A nanobody against a RelE/StbE family toxin

The surface covered by this nanobody combined a helical face, where hydrophobic side chains lay among charged ones, with a strand near the target's N-terminus. The target was a type II toxin-antitoxin mRNA interferase toxin of the RelE/StbE family, from the Parcubacteria group.

Target sequence: MKIFQSNKFERSLKKLPRHTIEKAIERIFLFEQNPFDRRLDTHKLHGKLKNLWSFSVIDRIRVLFEFDKSDVILLDIGDHDLYR

Starting nanobody: QVQLVESGGGLVQAGGSLRLSCAVSGRTSSNYKMGWFRQAPGKEREFVAGIIWSLGITYVADSAKGRFTISRDNAKNSVYLQMDSLKPEDTALYYCAAQDSSRYSLFNFGGPYEYWGQGTQVTVSS

Backbone model:
């Protein structure tokens, strides 16, 4: 499984506090090992975002992503505004 | 045309320390992730520690957390793995690896690496 990131993901990640960035990197490592590890709370989104997924980082911070065949594209990271 | 050369391996007694170095040449940007991996005979290669060069952000695998530290030296274009409290189970061939941002995520330390060194042997005797 290859993981790619969008420019939006990179920009959003860099705006986060350092400890949140470090946690995000830890969670991406865990995600690569097992995308459905219970600690990630990975789930598919509904409605207008029905082909997108998210997983947990810390507190309200999540990663928005999509599957591209067997690969993954990290789309954004943030809190509630992530879905807007 | 990135080239990686590891050094600093050797024989050490359990509880001892070693510092591995990875000299980097041919790099054209600061947008690299660097990693240390190890492979013991009959085992799969495993991630040990990584660093995002431009941000200085590091991650150490659970098996080495608290014992190993990864760092970089911009002036020498080098990455270091400081290994303390070594155990016989740390015995392995240690590889340095690099990946630029143009092809894969920099924030996935377990992901693919395009450039690999030849490895340096670390042997920890009991």
């Amino acid at each position: 499984m290859k993981i790619f990131q969008s420019n939006k993901f990179e920009r959003s990640l860099k705006k986060l506090p350092r400890h949140t960035i470090e946690k995000a990197i830890e969670r991406i490592f865990l995600f690569e090992q097992n995308p459905f590890d219970r600690r990630l709370d990975t789930h598919k989104l509904h409605g207008k975002l029905k082909n997108l997924w998210s997983f947990s980082v810390i507190d309200r911070i999540r990663v928005l992503f999509e599957f591209d065949k067997s690969d993954v594209i990290l789309l954004d990271i943030g809190d509630h505004d992530l879905y807007r | 045309q990135v080239q990686l050369v590891e050094s600093g391996g050797g024989l050490v007694q359990a509880g001892g320390s070693l510092r591995l170095s990875c000299a980097v040449s041919g790099r054209t940007s600061s947008n690299y992730k660097m990693g240390w991996f190890r492979q013991a005979p009959g085992k799969e290669r495993e991630f040990v520690a990584g660093i995002i060069w431009s941000l200085g952000i590091t991650y150490v695998a659970d098996s080495a957390k608290g014992r190993f530290t990864i760092s970089r030296d911009n002036a020498k274009n080098s990455v270091y793995l400081q290994m303390d409290s070594l155990k016989p189970e740390d015995t392995a061939l240690y590889y340095c690896a690099a990946q630029d941002s143009s092809r894969y995520s920099l924030f996935n330390f377990g992901g693919p690496y395009e450039y690999w060194g030849q490895g340096t042997q670390v042997t920890v005797s009991s």

Residues are numbered sequentially along each chain, without an antibody numbering scheme. All structures and outcomes here were computed, and none was confirmed by experiment.

At the start, the binder's CDR2 and framework Phe47 rested on the helical face, while CDR3 spanned both strand and helices. Every substitution was made in the binder, and each design was compared with the baseline, the best design up to that point.

Design 1. When Phe107 to Trp and Gly110 to Ser were introduced into the baseline, predicted binding held steady. In CDR3, Phe107 had packed against target Leu13 and Ile25, and the Gly110 backbone had hydrogen-bonded to target Glu32. The variant could not be placed reliably, so its contacts were unknown. The baseline stayed.

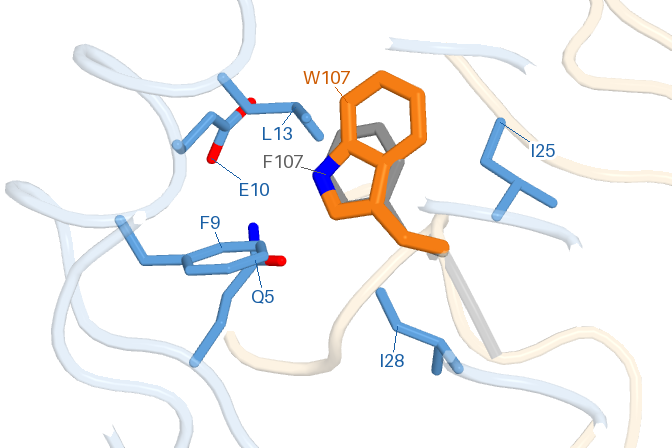
Phe107 to Trp near target Leu13 and Ile25, with the old side chain gray, the new one orange and target residues blue. Dashes in these pictures mark polar contacts in a single prediction; the discussion ignores those that don't recur across predictions.

Design 2. My guess from the prediction was that Tyr59 to Asn with Asn108 to Val left binding unchanged. Tyr59 in CDR2 had covered target Glu26 and Phe29, whereas the shorter Asn only grazed Phe29. Val108 in CDR3 kept the contact with target Glu32 and added hydrophobic Ile3 and Ile28, while binder Ile57 reached Glu22. Gains and losses may have cancelled, and neither substitution was kept.

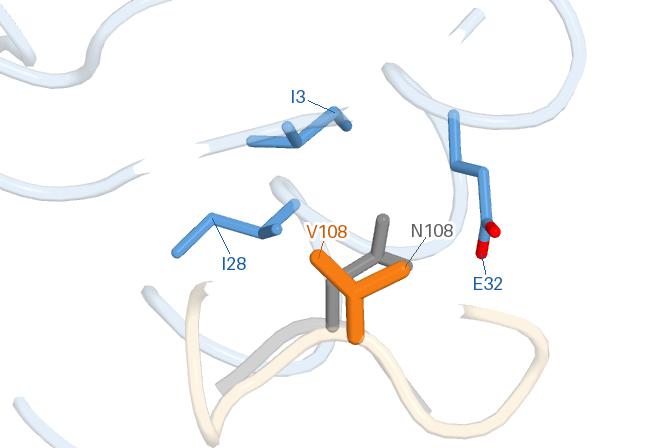
Asn108 to Val beside target Ile3, Ile28 and Glu32.

Design 3. What Leu106 to Asn, Phe107 to Leu and Phe109 to Trp did to predicted binding was reduce it. Leu106 had only brushed target Gln5, but both CDR3 phenylalanines had packed on Ile25. Shrinking one and enlarging the other may have spoiled that fit, though the new pose was uncertain. All were discarded.

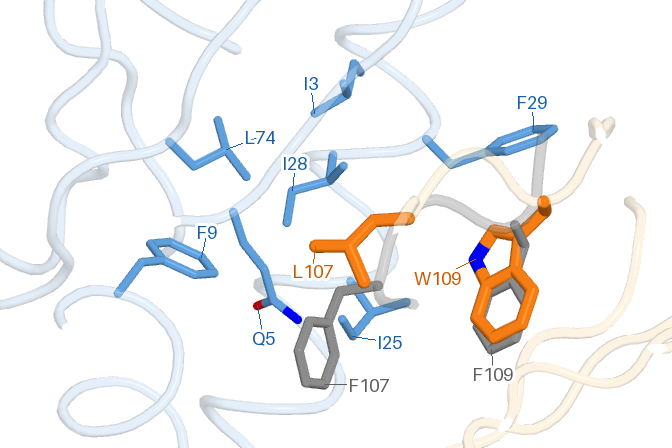
Phe107 to Leu and Phe109 to Trp near target Phe9, Ile25, Ile28 and Phe29.

Design 4. When Phe107 to Leu and Phe109 to Trp were combined with Gly111 to His, predicted binding declined. The Gly111 backbone had hydrogen-bonded to target Glu32, and no dependable pose showed whether that bond survived. The pair shared with design 3 was a plausible cause, but was never tested alone. The baseline remained.

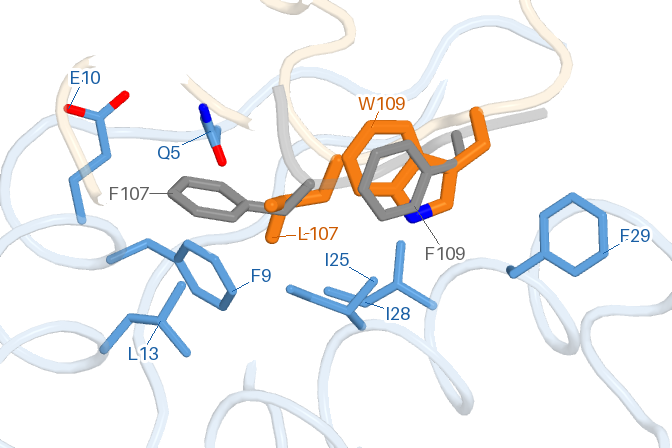
Phe107 to Leu and Phe109 to Trp with target Leu13, Ile25 and Phe29.

Design 5. I expected from the model that Tyr104 to Arg, Leu106 to Asp and Phe107 to Asp weakened binding. Tyr104 in CDR3 had lain against target Lys2 and Phe4. The new arrangement was unresolved, but Arg near a lysine and Asp facing Leu13 and Ile25 both seemed poor matches. None was retained.

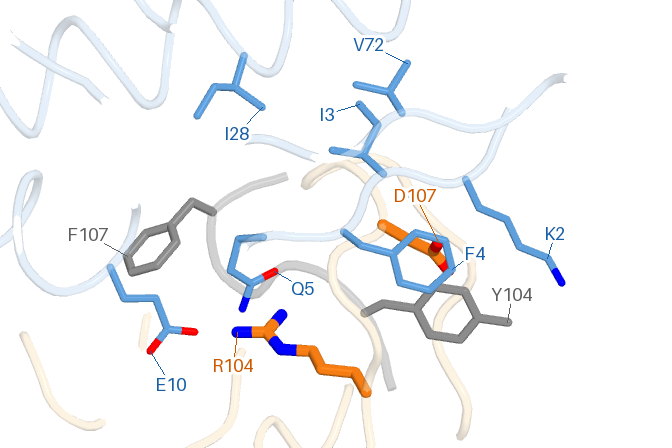
Phe107 to Asp and Tyr104 to Arg, laid onto the baseline pose near target Lys2, Phe4, Glu10 and Ile28.

Design 6. The effect of Tyr59 to Asn, Arg103 to Leu and Phe109 to Ile was to lower predicted binding. Arg103 in CDR3 had scarcely met target Phe4, while the other substitutions removed aromatic rings from the helix carrying Ile25 and Phe29. Lost packing was a reasonable suspect, without a trustworthy pose to check. The design was dropped.

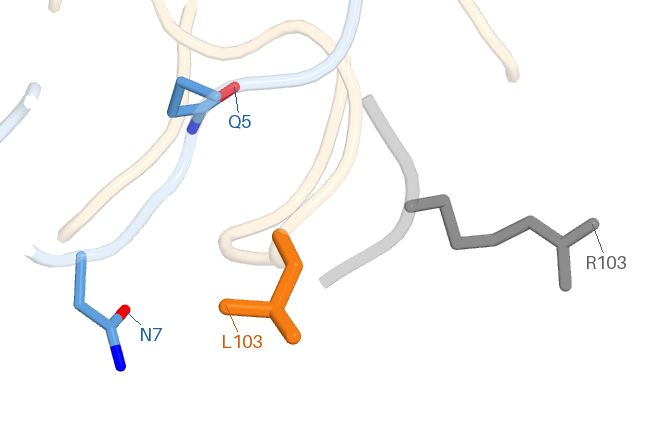
Arg103 to Leu, laid onto the baseline pose near target Gln5 and Asn7.

Design 7. When Arg103 to Pro and Ser105 to Pro entered the baseline, predicted binding barely moved. Ser105 had paired backbone to backbone with target Ile3 and hydrogen-bonded to Gln5. Proline, lacking both an amide hydrogen and a hydroxyl, kept only the packing on Phe4. Pro103 made no lasting contact, and Tyr104 left target Lys2. New helix contacts from binder Tyr59, Phe107 and Phe109 perhaps compensated. The prolines were not kept.

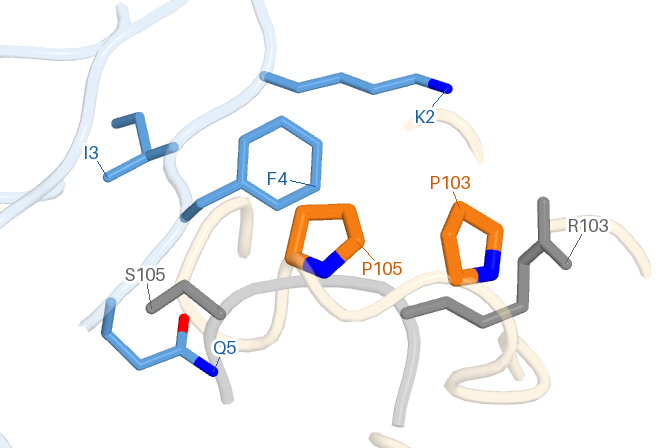
Ser105 to Pro and Arg103 to Pro beside target Lys2, Ile3, Phe4 and Gln5.

Design 8. My reading of the prediction was that Gly110 to Ala with Gly111 to Val weakened binding. Both glycines had bonded to target Glu32 through their backbones. Glycine permits turns that branched valine resists, so the loop may have been strained, although its placement was unclear. Both glycines stayed.

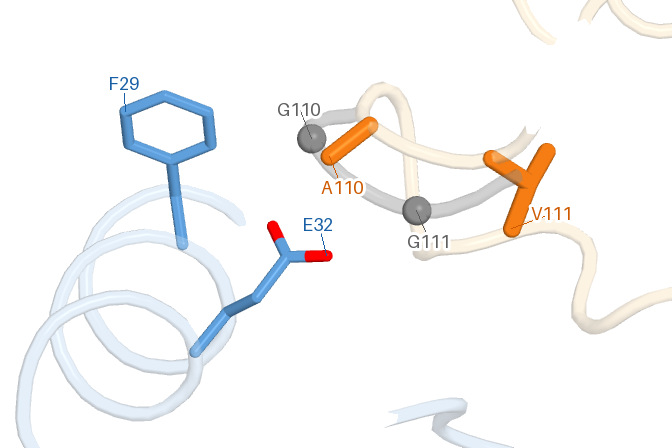
Gly110 to Ala and Gly111 to Val near target Phe29 and Glu32.

Design 9. What Asn108 to Arg did to predicted binding was reduce it. Asn108 had packed on target Glu32, so a salt bridge was conceivable, but no convincing pose emerged. A long, charged side chain may have been awkward beside target Ile3 and Ile28. Asn was retained.

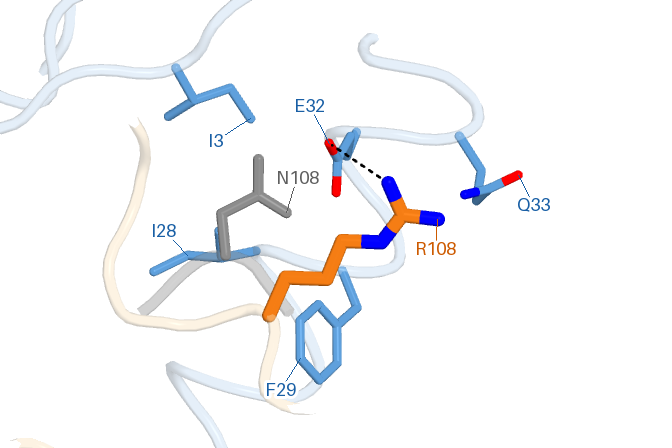
Asn108 to Arg near target Ile3, Ile28 and Glu32.

Design 10. When Ser54 to Asp and Gly110 to Ala were introduced, predicted binding stayed level. Ser54 in CDR2 had no persistent target contact, and the fate of the Gly110 bond to target Glu32 was unresolved. The result hinted that Val111 had been the costlier change in design 8. The baseline stood.

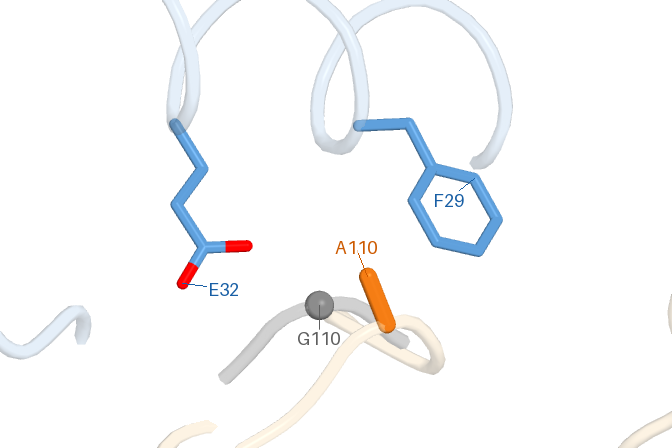
Gly110 to Ala near target Phe29 and Glu32.

Design 11. My guess from the model was that Asn108 to Phe left binding about the same. With no secure pose, I could not tell what replaced the packing on target Glu32. Bulk alone, however, seemed unable to explain the arginine result. Phe was not adopted.

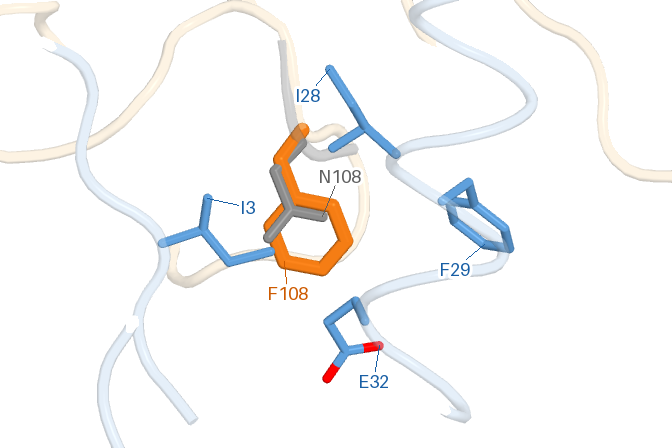
Asn108 to Phe near target Ile3, Ile28, Phe29 and Glu32.

Design 12. What Met34 to Phe, Ile57 to Leu and Phe107 to Tyr did to predicted binding was improve it. Tyr107 kept target Leu13 and Ile25, added Gln5, Phe9 and Glu10, and hydrogen-bonded to Glu10, as suits a ring tipped with a hydroxyl. Leu57 in CDR2 extended its packing from Ile21 and Ile25 to Arg18 and Glu22, and Tyr59 gained Ile25. Position 34 in CDR1 made no steady contact either way. The credit could not be divided, and all three entered the baseline.

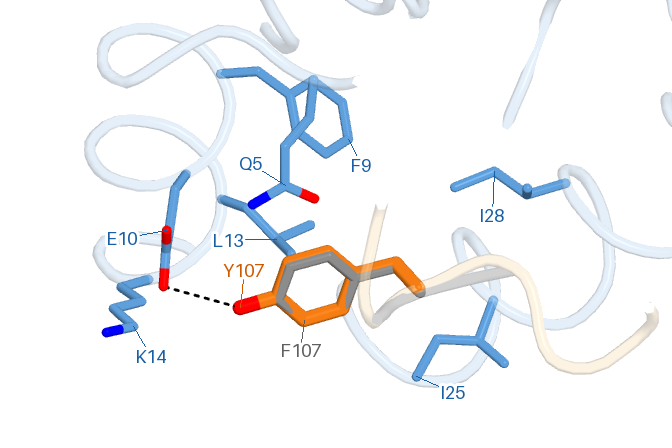
Phe107 to Tyr among target Gln5, Phe9, Glu10, Leu13 and Ile25.

Design 13. When Thr28 to Ile and Leu106 to Ile were introduced, predicted binding improved greatly. Position 28 in CDR1 still had no regular target contact, Ile106 skimmed target Gln5 as Leu had, and Leu57 actually lost target Ile25. The contacts did not explain the gain; an effect on loop shape was only a possibility. This became the baseline.

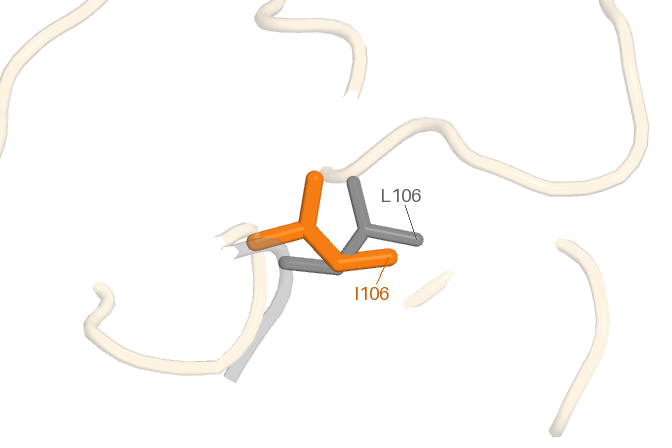
Leu106 to Ile, with no target residue close enough to be drawn.

Design 14. I took the prediction to mean that Tyr104 to Glu weakened binding. Glu still touched target Lys2 and gained a hydrogen bond to the Ile3 backbone, but lost Phe4. Ser105 also left Phe4 and Tyr107 left Phe9, amid mixed shifts elsewhere. Covering Phe4 with a ring apparently mattered more than offering Lys2 an opposite charge. Tyr104 stayed.

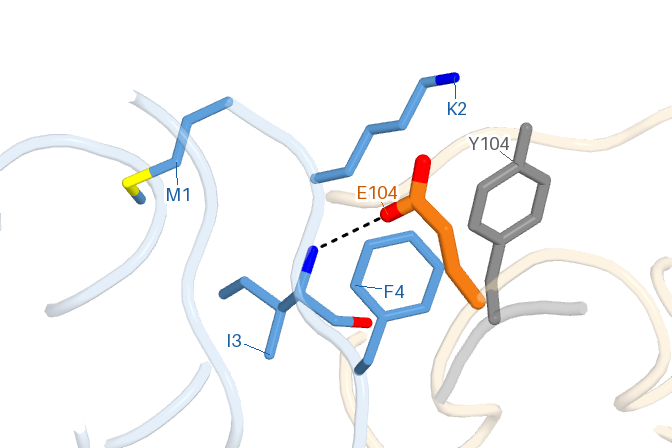
Tyr104 to Glu beside target Lys2, Ile3 and Phe4.

Design 15. The effect of Leu55 to Met, Gly56 to Asn and Ser105 to Gln was to cut predicted binding sharply. Both CDR2 positions kept their backbone bonds to target Arg18. Gln105 still contacted Phe4 and Gln5 but lost the backbone pairing with Ile3. Binder Leu57, Tyr104 and Asn108 also lost interactions, despite gains including a salt bridge from binder Lys65 to target Glu26. A disturbed strand pairing may have contributed, though design 7 had absorbed its loss. All were rejected.

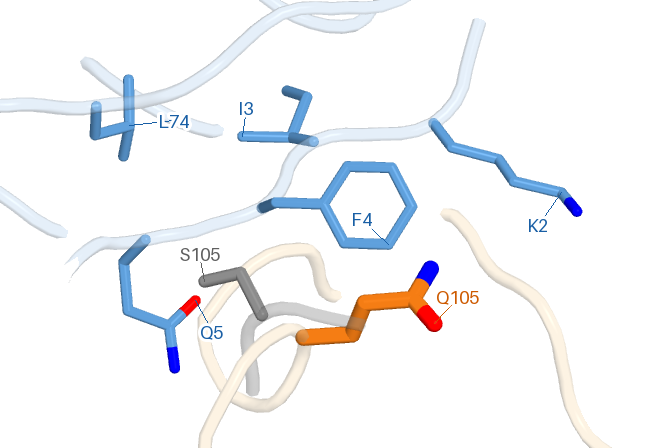
Ser105 to Gln beside target Ile3, Phe4 and Gln5.

Design 16. When Ile52 to His, Leu57 to Lys and Tyr104 to Lys were introduced, predicted binding fell steeply. Ile52 in CDR2 had hardly reached target Ile25, while Leu57 had packed on Arg18, Ile21 and Glu22. The pose was doubtful, but the lysines may have sacrificed hydrophobic cover while bringing positive charge near target Arg18 and Lys2. The baseline was unchanged.

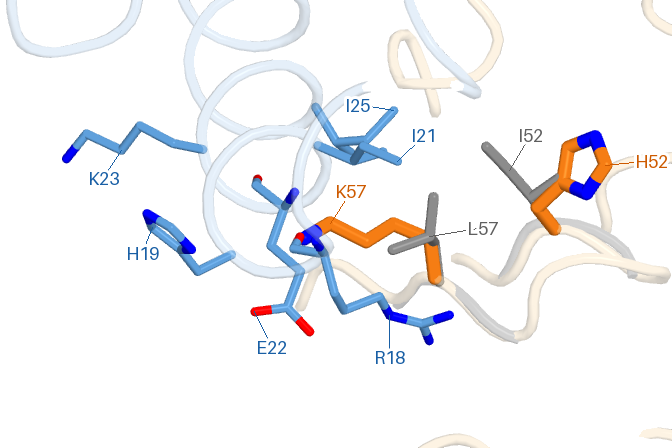
Leu57 to Lys and Ile52 to His, laid onto the baseline pose near target Arg18, Ile21, Glu22 and Ile25.

Design 17. My guess from the prediction was that Asn108 to Ala strengthened binding. Ala kept the packing on target Ile3 and Glu32 but gave up a hydrogen bond to Glu32, which now bonded to the Phe109 backbone. Leu57 regained target Ile25, and binder Pro112 met Lys2. The small methyl group may have let the loop settle closer. Ala108 was kept.

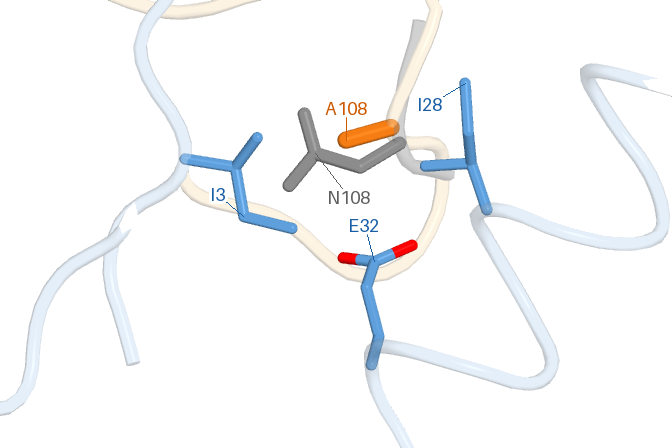
Asn108 to Ala beside target Ile3, Ile28 and Glu32.

Design 17 was the best overall, with a confidently modelled interface and far better predicted binding than the start. It carried Thr28 to Ile, Met34 to Phe, Ile57 to Leu, Leu106 to Ile, Phe107 to Tyr and Asn108 to Ala.

Final nanobody: QVQLVESGGGLVQAGGSLRLSCAVSGRISSNYKFGWFRQAPGKEREFVAGIIWSLGLTYVADSAKGRFTISRDNAKNSVYLQMDSLKPEDTALYYCAAQDSSRYSIYAFGGPYEYWGQGTQVTVSS

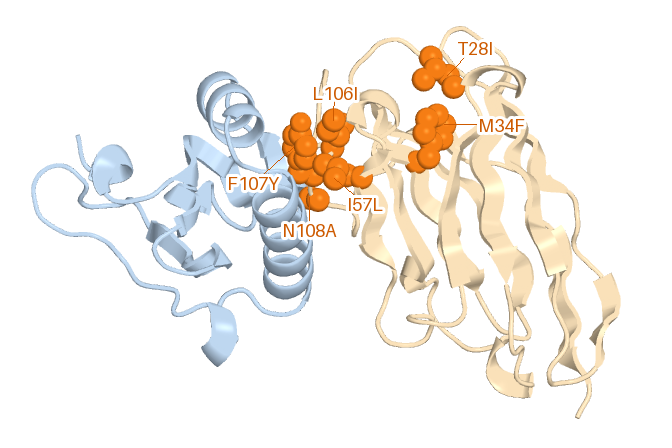
The final complex, with the target pale blue, the binder pale orange and side chains that differ from the start as orange spheres.

On the target's helices, the predictions favored hydrophobic cover: binder Leu57 over Ile21 and Ile25, Phe109 on Ile25, and Phe47 and Tyr59 on Phe29, with Tyr107 packing on Leu13 and bonding to Glu10. Along the strand, they favored aromatic Tyr104 over target Phe4 and small Ser105 pairing with Ile3. Around target Glu32, they favored Ala108 followed by backbone hydrogen bonds from binder residues 109 to 111, with glycine safest at 111. Ile28 and Ile106 were worth keeping together in the binder, for reasons that remained unclear.

The predictions argued against Glu at binder position 104 and Arg at 108, even with an opposite charge nearby. Less certainly, because the substitutions came in groups, they also discouraged other charges at 57, 104 or 107, Gln at 105, and replacing Phe109.